# Redesigning a minibinder for 6-carboxy-5,6,7,8-tetrahydropterin synthase

Our target is 6-carboxy-5,6,7,8-tetrahydropterin synthase from Bacteroidota.

Target sequence: MIRLTKIFTFETAHALWGYDGKCKNIHGHSYKLYVTIKGNPLEDLNHKKNGMVMDFGDLKSIIKKLIIDPLDHAILLNVNSKHKELGEKLLLEGHKVVFTPYQPTCENMLLDFASKISSQLPEPIVLAKLKLFETETSYGEWILEDQ

Starting minibinder: GHHSEEEQDRLIDRLIEVLDNTKGRSPEAQLEAMKEVVREAMREGEVDPDFAEDQLRMLDFLARVFRRRNQ

Every structure and every effect on binding that we discuss comes from computation, and none from experiment.

## I16V

We begin in the binder's first helix, where Ile16 rests against the target's Glu85, Leu86 and Lys89. With valine there, predicted affinity holds about level. The smaller side chain reaches the same neighbors, so the extra carbon seems dispensable. The starting design remains the incumbent.

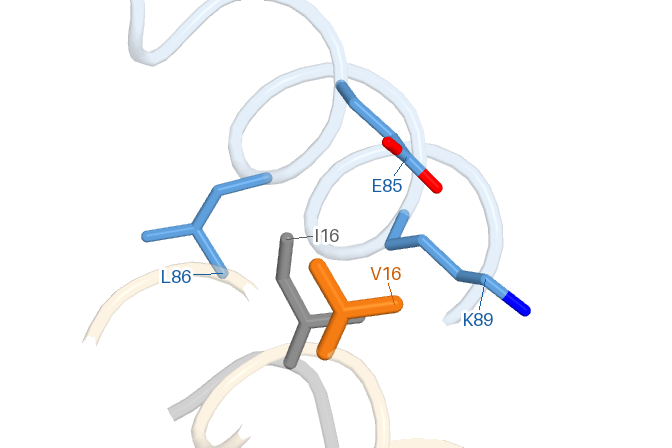
I16V beside target Glu85, Leu86 and Lys89, with the old side chain gray, the new one orange and target residues blue. The close-ups each come from a single predicted structure, whose polar contacts are dashed; the text goes by what most predictions agree on, which may be fewer bonds.

## D54L

In the binder's third helix, Asp54 lies against the target's Ile26. Making it leucine is expected to help, and we keep the change. Leu54 meets the same isoleucine, and a hydrocarbon probably suits that greasy neighbor better than a charge does.

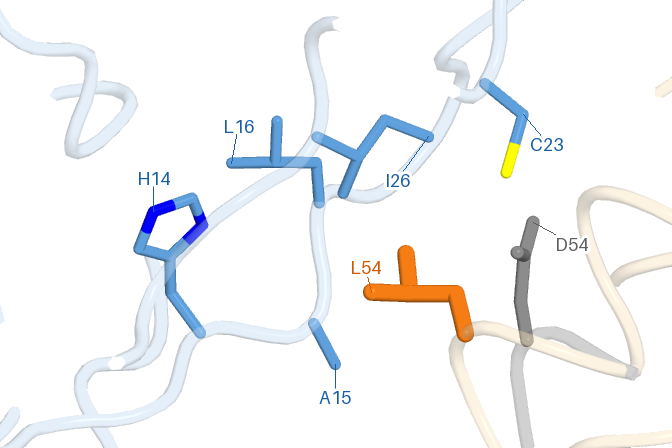
D54L near target Ala15, Leu16 and Ile26.

## I12R + M34L

Binder Ile12, in helix one, touches the target's His83 and Leu86, while Met34, in helix two, just grazes Leu86. This pair ranks far worse, with no reliable placement of the binder. Arginine may be too long and polar for that spot, but we cannot separate the two changes.

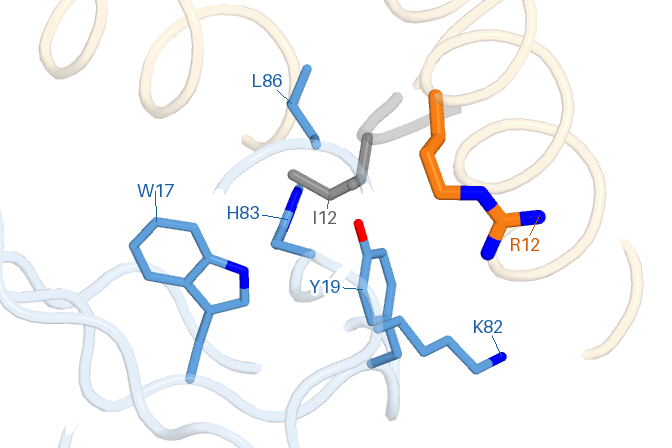
I12R among target Trp17, Lys82, His83 and Leu86.

## Q55E + R57G

Back on helix three, binder Gln55 only brushes the target's His83, and Arg57 its Ile26. The predicted effect is strongly positive, giving us a new incumbent. Glu55 now leans on His83 and hydrogen-bonds to it, while Gly57 stays marginal. That bond is an appealing explanation, though this trial alone cannot assign the credit.

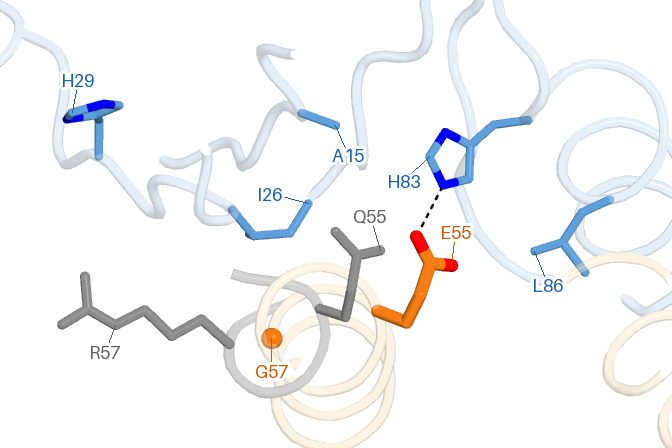
Q55E and R57G with target Ile26, His29 and His83.

## E55Q

Now we put glutamine back in place of binder Glu55, the partner of target His83, leaving Gly57 alone. Predicted affinity falls. Gln55 finds no lasting contact, which suggests that the charged carboxylate engages the histidine better than an amide can. Glutamate stays, though a contribution from Gly57 remains possible.

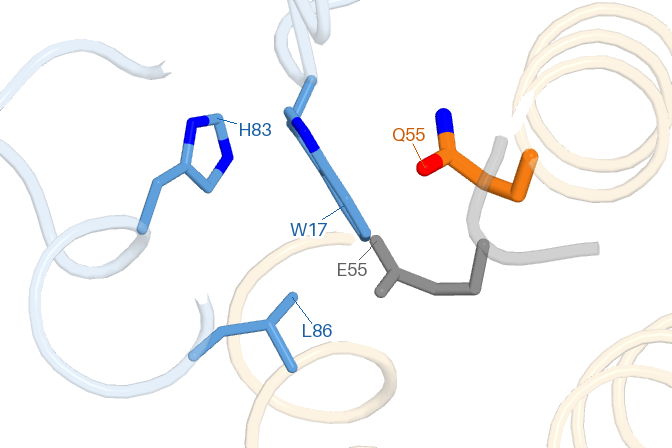
E55Q near target Trp17, His83 and Leu86.

## Q30W + M58W

Binder Gln30, in helix two, hydrogen-bonds to the target's Glu93 and His95, and Met58, in helix three, sits against its Ile75. With tryptophan at both, the design comes out far behind in the prediction. No trustworthy complex emerges. Crowding by either large ring is plausible, as is the loss of glutamine's bonds.

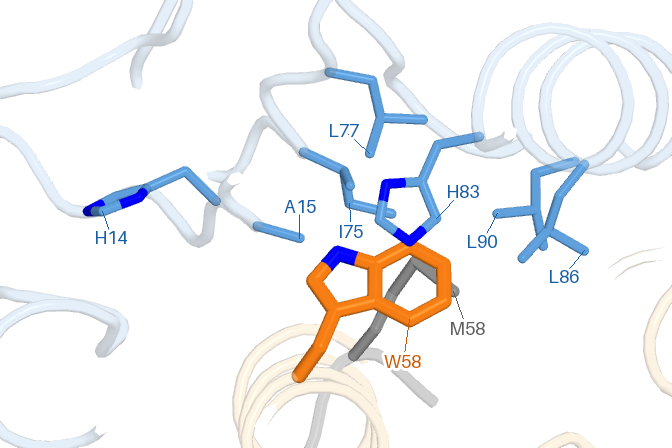
M58W among target Ile75, Leu77, Leu86 and Leu90.

## E5Q

Early in helix one, binder Glu5 forms a salt bridge with the target's Lys82. Glutamine makes little difference to predicted binding. It hydrogen-bonds to the same lysine, so a neutral partner apparently serves about as well. The incumbent keeps Glu5.

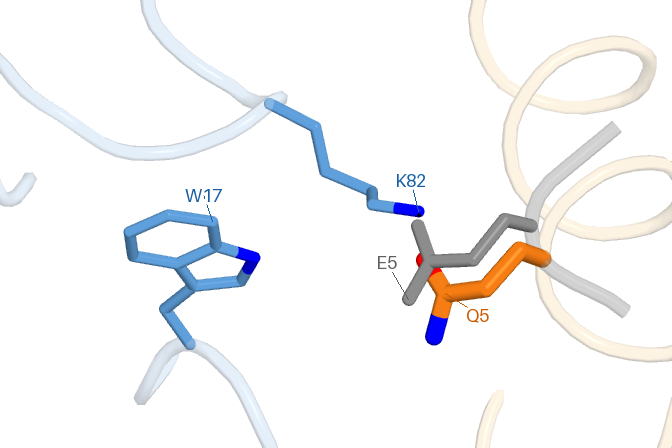
E5Q beside target Trp17 and Lys82.

## L31K

Next, lysine replaces binder Leu31, which lies against the target's His95 from helix two. This is expected to hurt badly. Lys31 has no stable partner, the binder shifts, and its Met34 leaves the target's Leu90. The nonpolar leucine probably helps seat this helix, so we retain it.

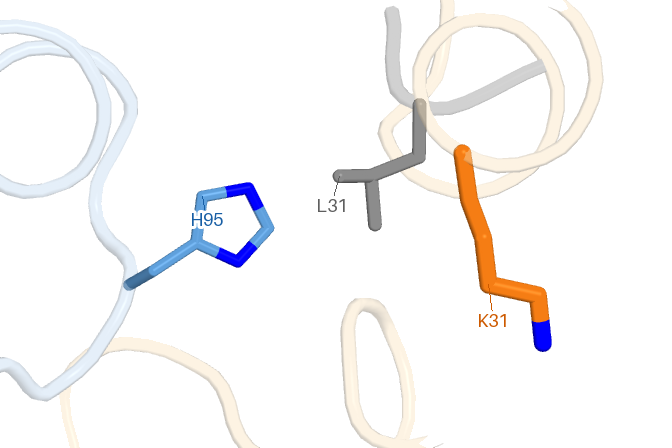
L31K next to target His95.

## L54I

We return to binder Leu54, now nestled against the target's Ala15, Trp17 and Ile26. Isoleucine ranks about the same. It keeps those neighbors and also reaches target Cys23, so nonpolar character seems to matter more here than branching. Leucine stays.

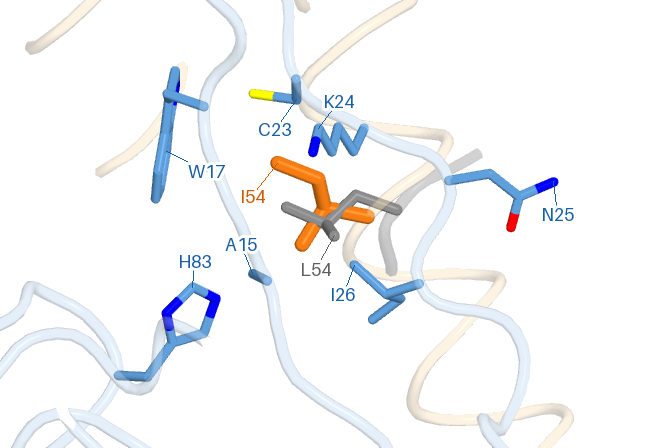
L54I among target Ala15, Trp17, Cys23 and Ile26.

## D9A + Q30K

Binder Asp9, in helix one, makes a salt bridge with the target's Lys82, while Gln30 hydrogen-bonds to its Glu93 and His95. Predicted affinity rises, and both changes join the incumbent. Ala9 gives up its bridge, but Lys30 forms one with Glu93, and binder Gln8 bonds to the target's backbone at Gly18 and Tyr19. The new charge pair may be responsible, though neither change is tested alone.

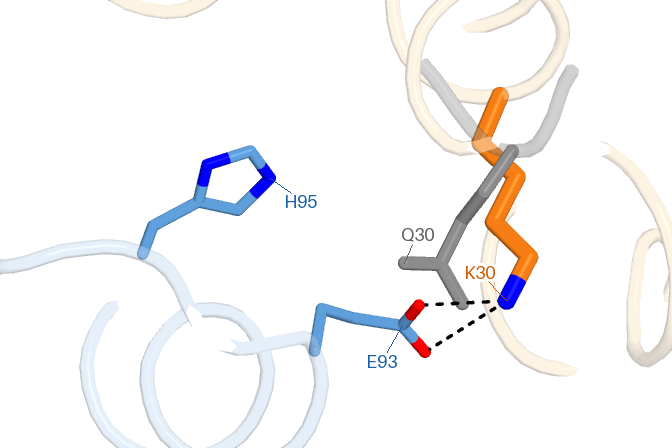
Q30K with target Glu93 and His95.

## M58I + F61L

Both changes fall on helix three. Binder Met58 touches the target's Ile75, and Phe61 spreads across its Glu11, Thr12, Ala13, His29, His73, Ala74 and Ile75. The predicted effect is sharply negative, and the binder's position becomes uncertain. Leucine may not cover what the flat ring covers, or branched isoleucine may fit poorly where flexible methionine sits.

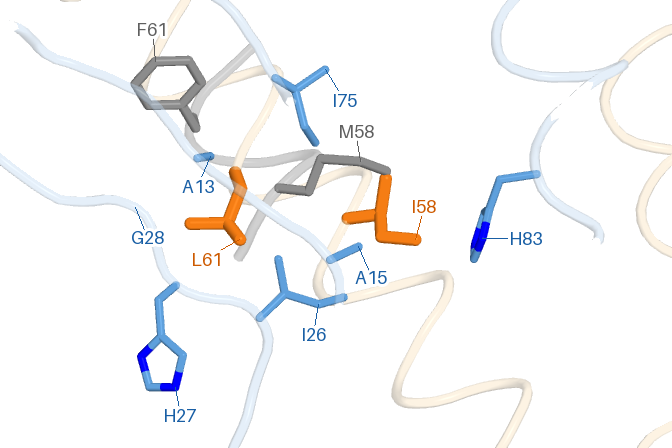
F61L and M58I near target Ala13, Ile26 and Ile75.

## A9D + D48S

Binder Ala9 skims the target's Trp17 and Lys82, and binder Asp48, in the loop before helix three, touches the target's Asp20. This variant ranks much worse and yields no dependable complex. Earlier incumbents tolerated Asp9, so suspicion leans toward Ser48, perhaps through the loop's shape. The contacts do not settle it.

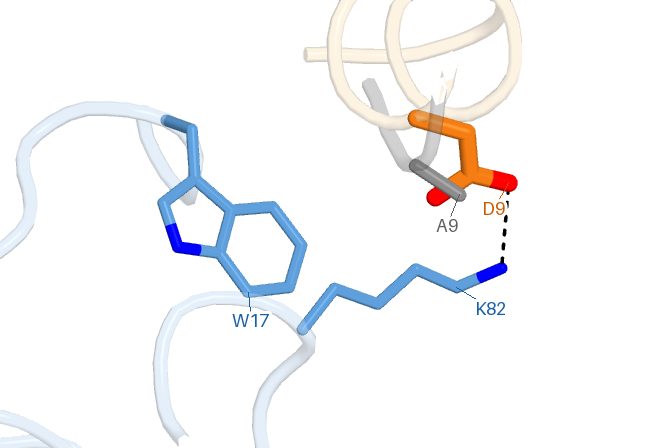
A9D beside target Trp17 and Lys82.

## A29E + A63L

Neither binder Ala29, in helix two, nor Ala63, in helix three, has a regular partner on the target. The pair comes out ahead in the prediction and is carried forward. The new side chains make no steady contact either, although binder Met34 regains the target's Leu90. Any benefit is presumably indirect, and the contacts leave its cause open.

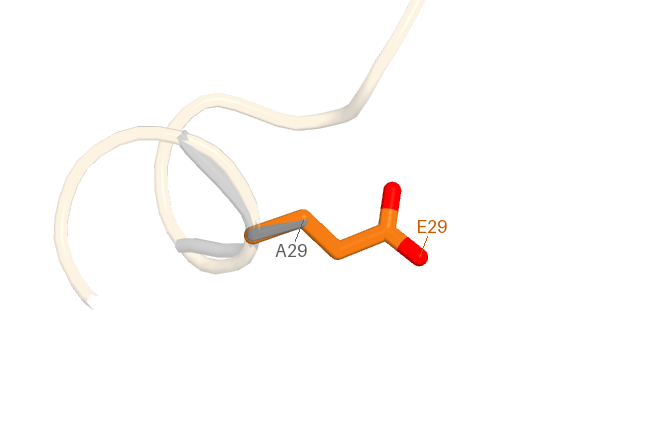
A29E, with no target residue close enough to draw.

## Q8F + F51T

In helix one, binder Gln8 touches the target's Trp17 and hydrogen-bonds to its Gly18 backbone. In helix three, Phe51 meets target Trp17 and His83. Together these changes are expected to hurt. Phe8 reaches Trp17, Lys82 and His83 but cannot make the hydrogen bond, and Thr51 keeps only Trp17. Either loss could outweigh the new packing.

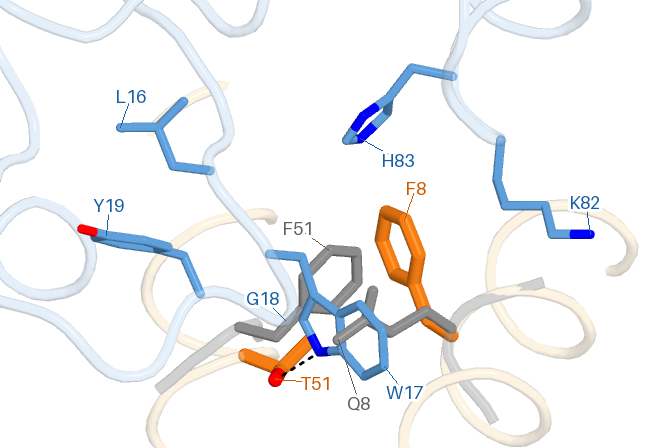
Q8F and F51T around target Trp17, Gly18 and His83.

## F51D + V65L

Here aspartate replaces binder Phe51, the neighbor of target Trp17 and His83, and leucine replaces Val65, which touches target His73 farther along the helix. Predicted affinity falls steeply. Leu65 still meets His73, whereas Asp51 loses its hold on the target. As with threonine, a small polar group seems a poor substitute for the ring, though both trials carry a second change.

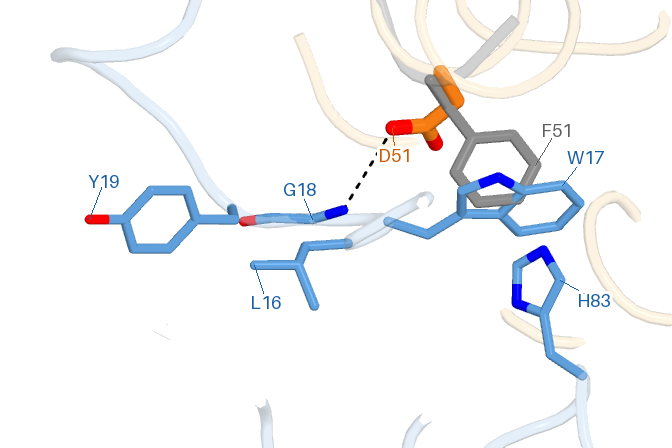
F51D near target Trp17, Tyr19 and His83.

## D20E + F61I

Binder Asp20, in helix one, pairs with the target's Lys89, and Phe61 covers the patch around target Ala13, His73 and Ile75. The design lands well behind the incumbent in the prediction. Glu20 preserves the salt bridge, but Ile61 retains only Ala13 and Ile75. Lost aromatic coverage is the likelier cause, consistent with the earlier trial containing Leu61.

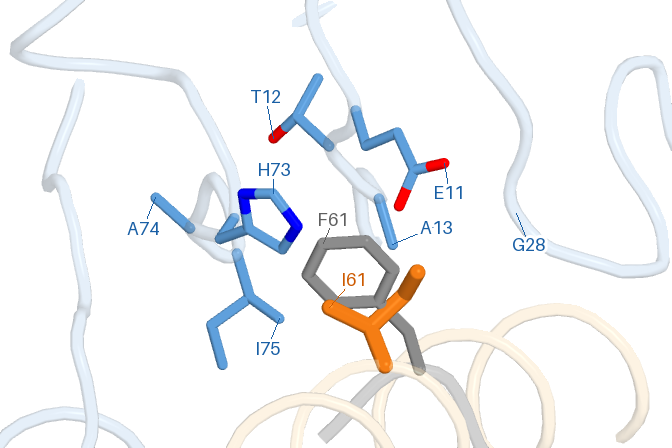
F61I with target Glu11, Ala13, His73 and Ile75.

## I16R + D50W

Binder Ile16 sits against the target's Glu85, Leu86 and Lys89, while Asp50, in helix three, touches its Tyr19 and Gly21. The predicted effect is heavily negative, with no credible bound arrangement. Arginine brings positive charge near Lys89, and tryptophan may crowd the target's loop, so either could be responsible.

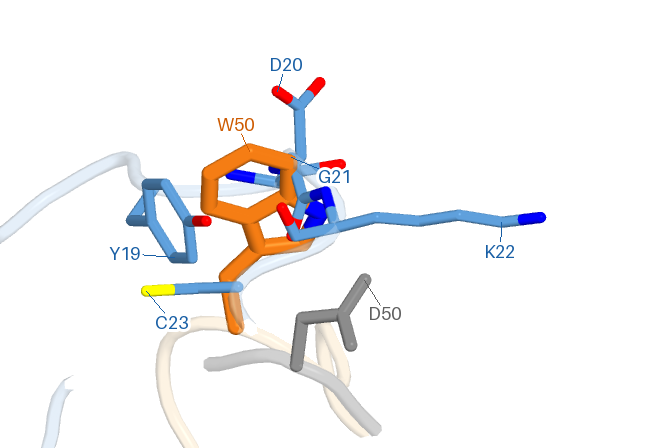
D50W, with the variant laid onto the earlier design's pose, beside target Tyr19, Asp20 and Gly21.

## What this target wants from a binder

Our best design carries D9A + A29E + Q30K + D54L + Q55E + R57G + A63L. It ranks far better than the start, and its interface is predicted with confidence.

Final minibinder: GHHSEEEQARLIDRLIEVLDNTKGRSPEEKLEAMKEVVREAMREGEVDPDFAELELGMLDFLLRVFRRRNQ

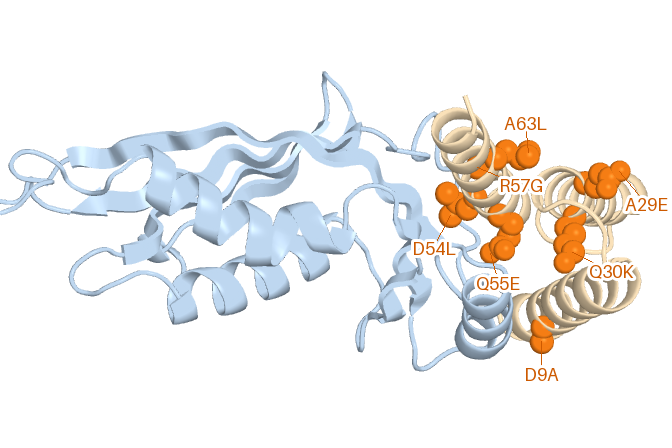
The whole final complex, with the target pale blue, the binder pale orange and side chains that differ from the start as orange spheres.

The predictions favor a largely nonpolar face on the binder's third helix. Single changes support leucine or isoleucine at 54, beside the target's loop around Leu16. Paired changes suggest keeping Phe61 over target Ala13 and Ile75, Phe51 against target Trp17 and His83, and Met58 against target Ile75. On the other helices, they favor Leu31 against target His95, isoleucine or valine at 16 and, less certainly, Ile12 by target Leu86.

Among polar contacts, the clearest preference is for binder Glu55 facing target His83. The best design also pairs its Lys30 with target Glu93 and its Asp20 with target Lys89, and bonds Gln8 to the target's backbone. Position 5 accepts glutamate or glutamine.

The predictions discourage lysine at binder position 31 and glutamine at 55. More tentatively, since these changes come in pairs, they warn against shrinking either interface phenylalanine, putting arginine at 12 or 16, replacing Asp48, or introducing tryptophan at 30, 50 or 58.